Biochemist: One target isoleucine stands out at this site, with both helices of a 67-residue minibinder converging on it. The target is the transcriptional regulatory protein CpxR homolog from Acidobacterium capsulatum.

Its sequence is: MKRRILLVDDELAILLTLKAVLEISGFEVETAASAREAKSRIRNHQYHMVITDMRMENESAGLEVVKAAKAADYQPAVAMLTAFPLPGSEWREAGMDQMLVKPMNTTELIRQLEALLVSHEDKKQKAADAAAANSRKAPAKGAATKRVVAASREE

The starting binder is: MSREERELEERLRRMPRKRERIEREVDEYYRRGEISRREKRIFDENLREFKENLERMKEEAERANRQ

Predicted complex (target, then binder):
């Protein structure tokens, strides 16, 4: 099964270049040219990763995309690819799994995205395993599985 | 053959068909005026450089594997 990536950037030439590089690298790629379009796609499709620029409709439009991706129940990995990176660890506090700085060597980009996908899926699997183990130890059978949700939020 | 070397080989194997398909899409955007001639040239240069980098990385992986 191919991993699906949503690329979000308002510069069409950048979208086409990255789409090409990622498709050659074995990914299925869809694009959005705005935060508004990206939010719609995130709601209506499933992606393993969402990669967004920061500045599109406005200087912080990428944060809207990050917020939408983090709210999606299928839990995509979330990366920012921007010429204007947030300093220090502020990008992690905003909900991003990775900060990537333009311009970027395309082979290095692929390497970092693959590493992110592996680590992100490992985290999802570990959270699911912990939730399942916690559910088996729950004192009330047939009750709502709210303890599973709590275990999933230990990040 | 290492896992990295195998992955690089697969990307290089995929490239001719994927390039043809994507270059046709880029040509359509160019004809519609949605990207400039300069942007199309930069796209072509980026793909050429990507191929060259993959080849270089494969050669480096092959050398490391032989040692």
């Amino acid at each position: 099964m191919k991993r699906r990536i949503l690329l979000v950037d308002d510069e069409l030439a950048i979208l086409l270049t990255l789409k090409a590089v990622l498709e050659i690298s074995g990914f299925e790629v869809e694009t959005a040219a705005s935060a508004r379009e990206a939010k719609s796609r995130i709601r209506n499709h499933q992606y393993h990763m969402v990669i967004t620029d920061m500045r599109m409709e406005n200087e912080s439009a990428g944060l809207e995309v990050v917020k939408a991706a983090k709210a999606a129940d299928y839990q995509p990995a979330v990366a920012m690819l921007t010429a204007f990176p947030l300093p220090g660890s502020e990008w992690r506090e905003a909900g991003m799994d990775q900060m990537l700085v333009k311009p970027m060597n395309t082979t290095e980009l692929i390497r970092q995205l693959e590493a992110l996908l592996v680590s992100h899926e490992d985290k999802k699997q570990k959270a699911a395993d912990a939730a399942a183990a916690n559910s088996r130890k729950a004192p009330a059978k047939g009750a709502a599985t709210k303890r599973v949700v709590a275990a999933s939020r230990e990040e | 053959m290492s896992r990295e070397e195998r992955e690089l080989e697969e990307r290089l194997r995929r490239m001719p068909r994927k390039r043809e398909r994507i270059e046709r899409e880029v040509d359509e955007y160019y004809r519609r005026g949605e990207i400039s001639r300069r942007e199309k040239r930069i796209f072509d240069e980026n793909l050429r450089e990507f191929k060259e980098n993959l080849e270089r990385m494969k050669e480096e992986a092959e050398r490391a594997n032989r040692q």

Structural biologist: That is Ile24, on a target helix that the binder follows from Leu12 to Ser25. A neighboring target helix contributes Thr106, Thr107, Ile110 and Glu114. All structures and changes in binding here are computed, not measured.

Biochemist: What does A61L do in the binder's second helix?

Structural biologist: Ala61 has no lasting contact with the target. The candidate scores far below the starting design, our baseline, and cannot be placed reliably on the target. The contacts don't explain why.

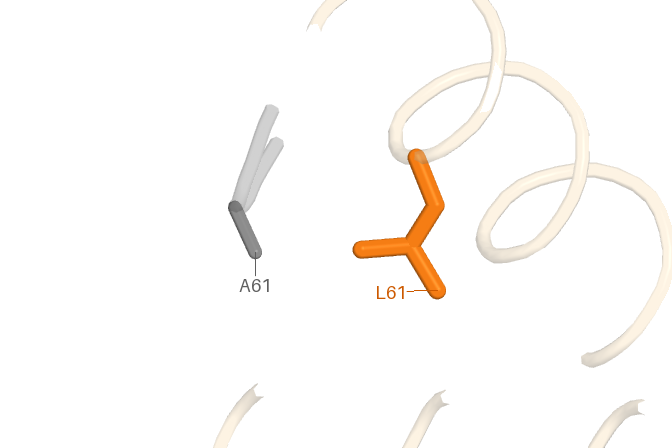
A61L overlaid on the earlier pose, with the old side chain gray and the new one orange; target residues, blue in close-ups, are too distant to appear. Throughout, dashed lines are the polar contacts of just the one model drawn; the text follows the consensus of the predictions, so the two can differ.

Biochemist: And L54V, on the same helix?

Structural biologist: Leu54 rests against the target's Thr107. The edit is predicted to be very harmful, leaving no dependable binding mode. Valine is shorter and less suited to helices, so it may lose reach or unsettle this segment.

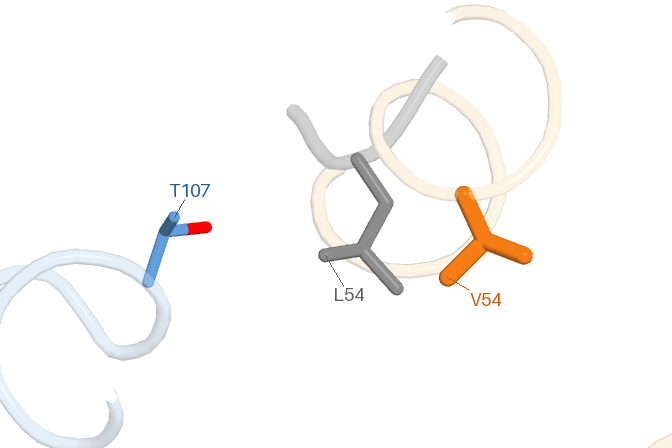
L54V beside the target's Thr107.

Biochemist: What about R11F with F50R?

Structural biologist: Arg11, in the binder's first helix, touches the target's Ser25 and forms a salt bridge with Glu114. Phe50, in the second, sits among the target's Val21, Ile24, Thr106, Thr107 and Ile110. The calculation strongly disfavors the pair and finds no convincing placement. Losing a salt bridge or putting a charge into a largely nonpolar patch could each be responsible.

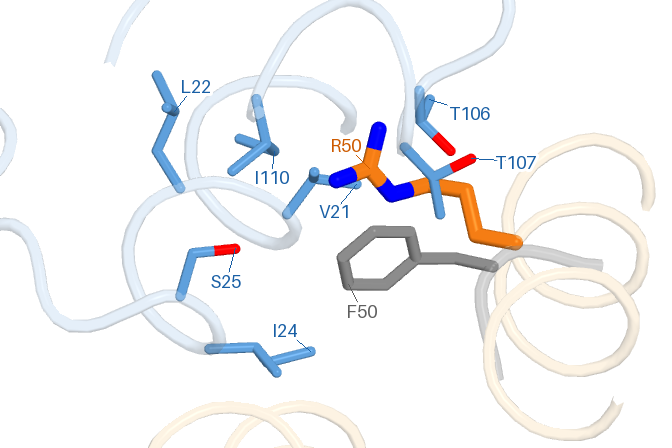
F50R overlaid on the earlier pose, among target residues including Val21, Ile24, Thr106 and Ile110.

Biochemist: How does F43V fare?

Structural biologist: Phe43, in the second helix, lies across the target's Leu16, Thr17 and Ala20. This candidate scores far above the baseline and replaces it. Val43 touches the target's Ala13 instead, and the binder's Asn46 gains a hydrogen bond to Thr17. A smaller nonpolar side chain may let the helices settle together more comfortably.

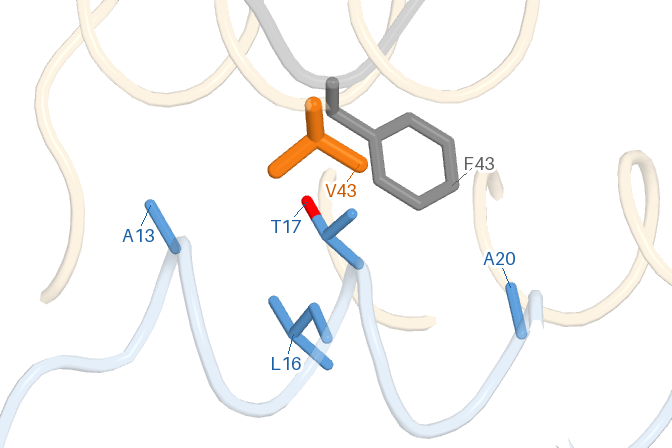
F43V with the target's Ala13, Leu16, Thr17 and Ala20.

Biochemist: With Val43 in place, what does E20K do?

Structural biologist: Glu20, in the first helix, makes no persistent target contact. Reversing its charge is predicted to be harmless but brings no gain, so it isn't kept. Lys20 also stays clear of the target, although the binder's Arg21 gains a salt bridge to Glu23 and its Asn53 meets Thr107.

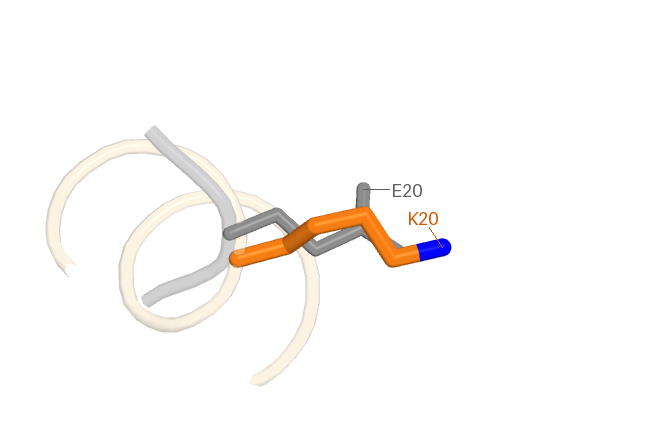
E20K, with no target residue near enough to draw.

Biochemist: And E10A together with R48E?

Structural biologist: Neither Glu10 in the first helix nor Arg48 in the second steadily touches the target. The pair is predicted to be helpful and joins F43V in the baseline. The new residues make no steady contacts either, and the binder's Asn46 loses its hydrogen bond to Thr17, so contacts don't explain the gain. Alanine's preference for helices or the altered charge distribution might matter, but neither edit can be credited alone.

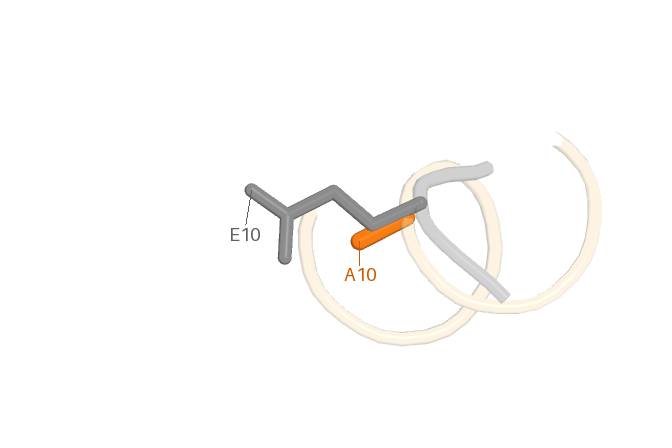
E10A, with no target residue within drawing distance.

Biochemist: What happens with E39D and F50Y?

Structural biologist: Glu39, in the second helix, touches the target's Ala13, while Phe50 now contacts Val21, Ile24, Thr106 and Thr107. The candidate scores below the baseline and is dropped. Asp39 still reaches Ala13, whereas Tyr50 gains a hydrogen bond to the target's Ser25 and loses Thr107. The hydroxyl may shift the ring unfavorably, though this pair cannot separate the edits.

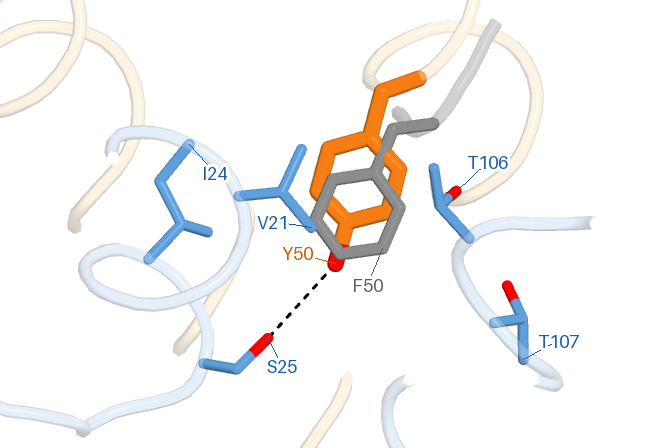
F50Y with the target's Val21, Ile24, Ser25, Thr106 and Thr107.

Biochemist: Suppose E39D comes with I35V instead?

Structural biologist: Ile35, in the binder's connecting loop, leans on the target's Leu12, and Glu39 on Ala13. The calculation is essentially indifferent, and the baseline stays. Both shorter residues keep their partners, suggesting that this end tolerates trimming that preserves the chemistry.

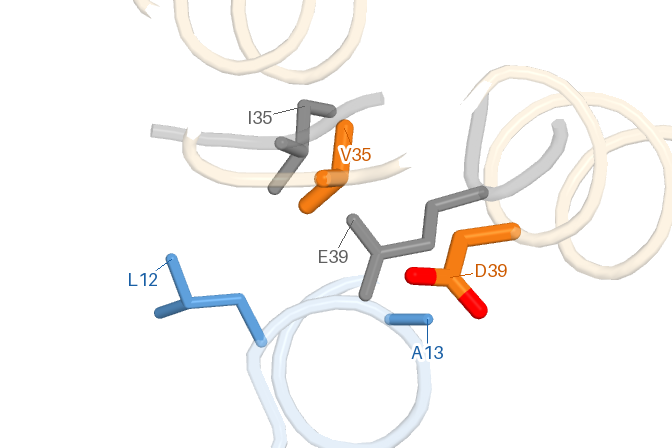
I35V and E39D beside the target's Leu12 and Ala13.

Biochemist: What about L47M?

Structural biologist: Leu47, in the second helix, covers the target's Ala20. Methionine is disfavored by the calculation and isn't adopted. It still touches Ala20, but the binder's Ile22 loses contact with the target's Lys19. Branched leucine may support the surrounding packing better than a flexible, unbranched chain.

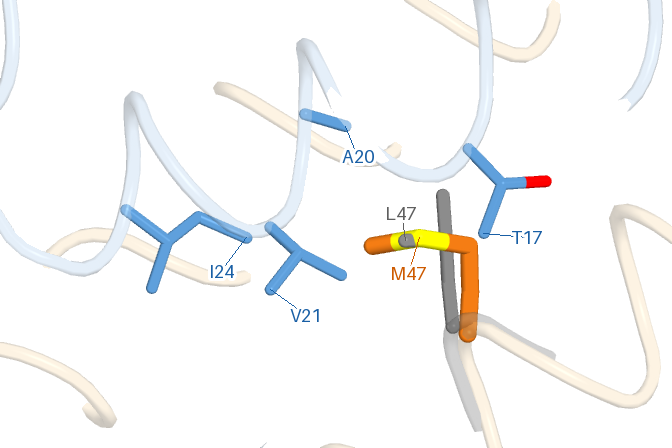
L47M with the target's Thr17, Ala20, Val21 and Ile24.

Biochemist: And V43F combined with F50Y?

Structural biologist: Val43 meets the target's Ala13, and Phe50 spans Val21, Ile24, Thr106 and Thr107. Together the edits are predicted to be very harmful. Phe43 returns to Leu16, Thr17 and Ala20, while Tyr50 hydrogen-bonds to Ser25 and this time gives up Thr106. Added bulk at both positions may hinder the fit.

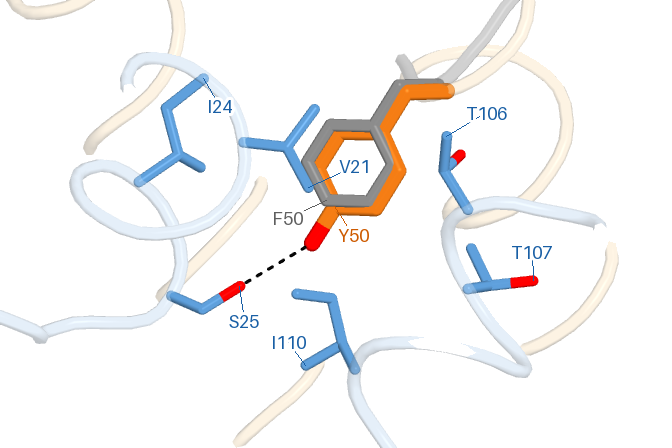
F50Y among target residues including Val21, Ile24, Ser25 and Thr107.

Biochemist: How about V43F with N53D?

Structural biologist: Val43 has its Ala13 contact, and Asn53, farther along the second helix, only grazes the target's Asn105 and Thr107. This candidate scores far below the baseline. Asp53 forms a hydrogen bond to Asn105, and Phe43 again lies over Leu16, Thr17 and Ala20. The ring is a plausible cause, but aspartate's own effect is unresolved.

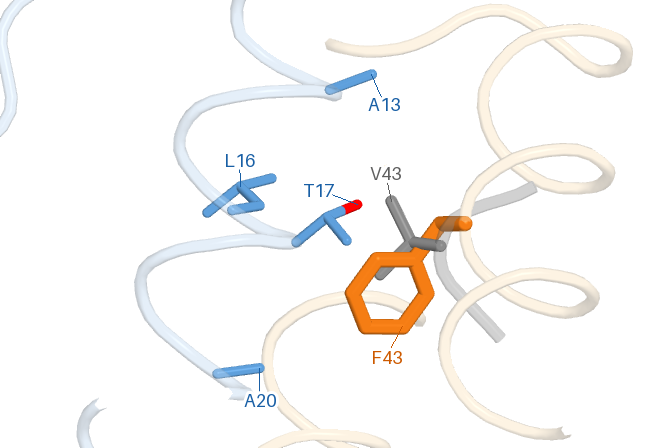
V43F facing the target's Ala13, Leu16, Thr17 and Ala20.

Biochemist: And I35V with V43F?

Structural biologist: Ile35 and Val43 touch the target's adjacent Leu12 and Ala13, respectively. The combination is strongly disfavored, and no trustworthy arrangement emerges. Since I35V is tolerated alongside E39D, I suspect phenylalanine, though the edits may compound each other.

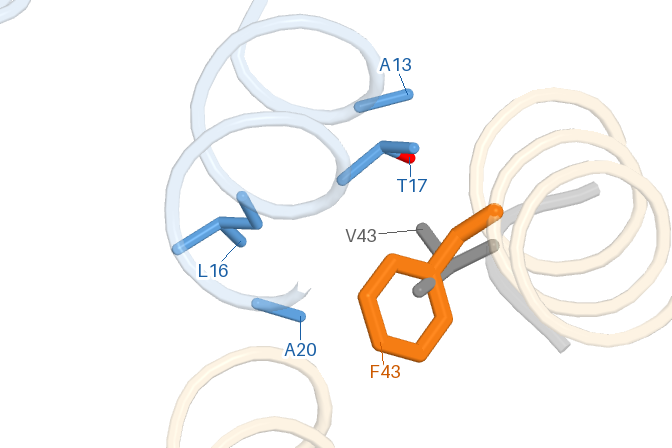
V43F near the target's Ala13, Leu16, Thr17 and Ala20.

Biochemist: What do K18H and V43S do together?

Structural biologist: Lys18, in the first helix, lies against the target's Glu23 and Ile24, close to the like-charged Lys2. Val43 sits on Ala13. The pair scores far below the baseline, with its placement uncertain. Serine may be too small or polar for this spot, or histidine may fail to replace lysine's long chain.

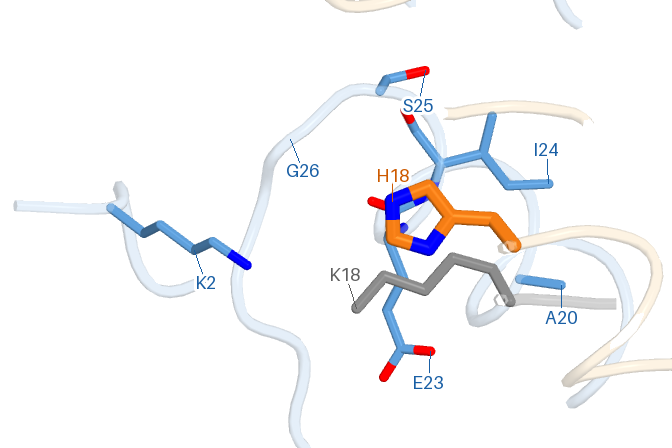
K18H overlaid on the earlier pose, near target residues including Lys2, Glu23 and Ile24.

Biochemist: What does V43F do alone?

Structural biologist: It replaces the valine resting on the target's Ala13, and is predicted to be harmful. The ring contacts Leu16 and Thr17 instead, supporting the inference that a compact side chain fits better. The loss is smaller than in the paired candidates containing V43F, so their other edits may add to the cost.

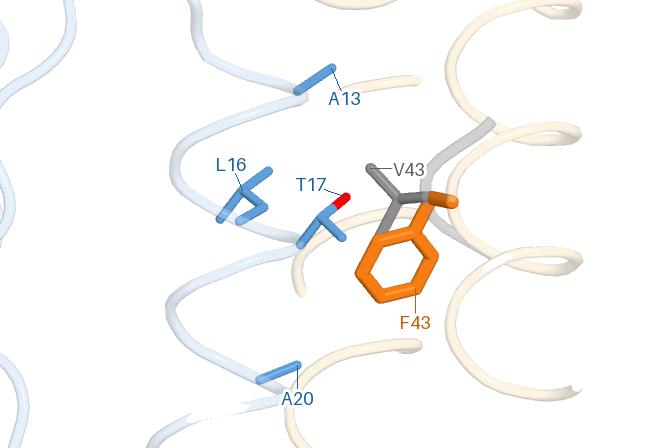
V43F alongside the target's Ala13, Leu16, Thr17 and Ala20.

Biochemist: And F50Y alone?

Structural biologist: Phe50 bridges the target's helices, from Val21 and Ile24 to Thr106 and Thr107. Tyrosine scores below the baseline. It hydrogen-bonds to Ser25 but loses Thr107, while the binder's Asn46 regains its bond to Thr17. Those bonds may not repay the cost of disturbing the packing and removing water from the hydroxyl.

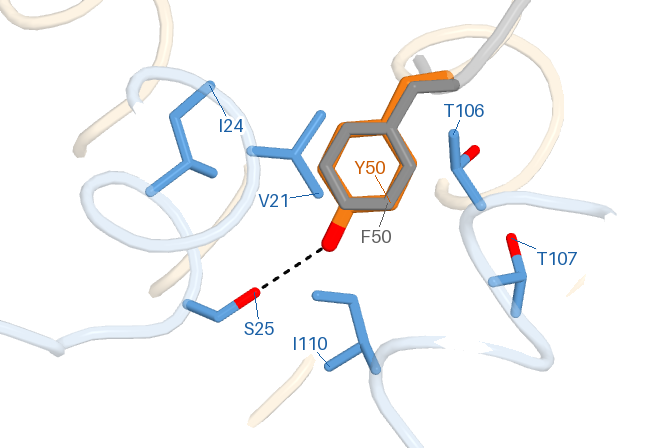
F50Y with target residues including Val21, Ile24, Ser25 and Thr106.

Biochemist: How does R11H fare?

Structural biologist: Arg11 now lies along the target's Ile24 and Ser25 and pairs with Glu114. The calculation heavily disfavors histidine and yields no reliable complex. Shorter and mostly uncharged, histidine probably cannot sustain the salt bridge, a limitation the earlier phenylalanine would share.

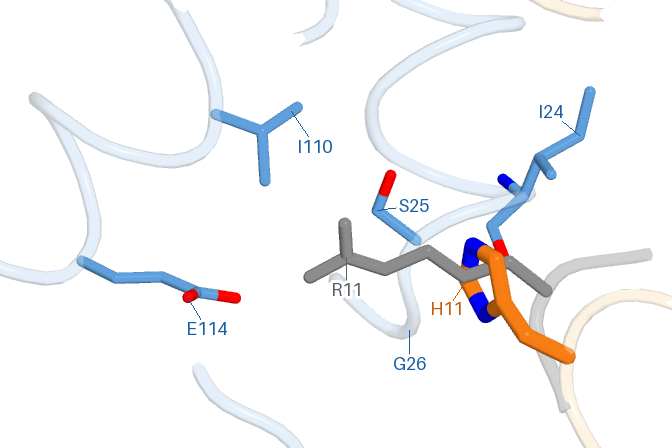
R11H near target residues including Ile24, Ser25 and Glu114.

Biochemist: What about E25D?

Structural biologist: Glu25, in the first helix, rests on the target's Leu16 and forms a salt bridge with Lys19. Shortening it is predicted to be harmful. Asp25 loses the bridge and merely brushes Leu16, suggesting that the charge needs glutamate's reach.

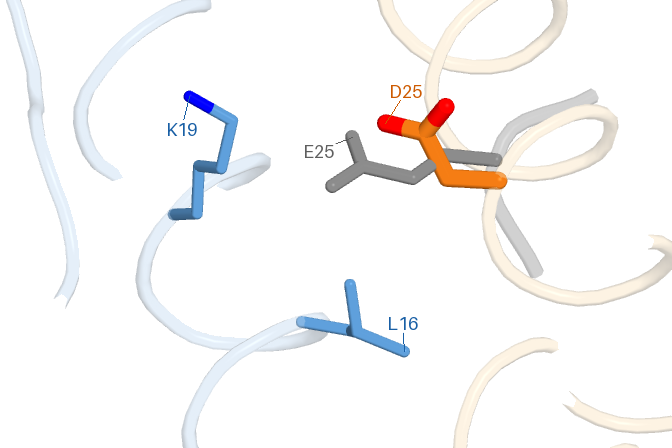
E25D with the target's Leu16 and Lys19.

Biochemist: Which design comes out best overall?

Structural biologist: The one carrying E10A, F43V and R48E. It scores far above the start, and its interface is predicted with confidence.

Its sequence is: MSREERELEARLRRMPRKRERIEREVDEYYRRGEISRREKRIVDENLEEFKENLERMKEEAERANRQ

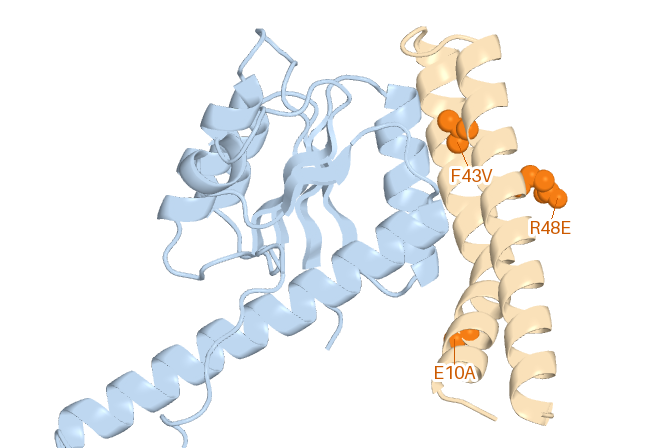
The final complex, with the target pale blue, the binder pale orange, and the E10A, F43V and R48E side chains as orange spheres.

Biochemist: So what does this target want from a binder?

Structural biologist: The predictions favor a well-fitted nonpolar center flanked by long charged side chains. On the binder's second helix, that means compact Val43 against the target's Ala13, Leu47 over Ala20, and Phe50 between Val21, Ile24, Thr106 and Thr107. Leucine is also preferred to valine at binder position 54.

On the first helix, they favor Arg11 reaching the target's Glu114 and Glu25 reaching Lys19. In the model, the binder's Arg14 and Met15 also engage Ile24, its Arg21 pairs with Glu23, and its Ile22, Val26 and Tyr29 cover Leu16, though no edit tests these. Ala10 and Glu48, away from the interface, are favored as a pair.

The predictions argue against a bulky ring at binder position 43, methionine at 47, tyrosine at 50, leucine at 61, and shorter replacements at 11 or 25. Serine at 43 and arginine at 50 are suspect, but appear only in paired edits. Here, an extra hydrogen bond is not expected to make up for poorer packing.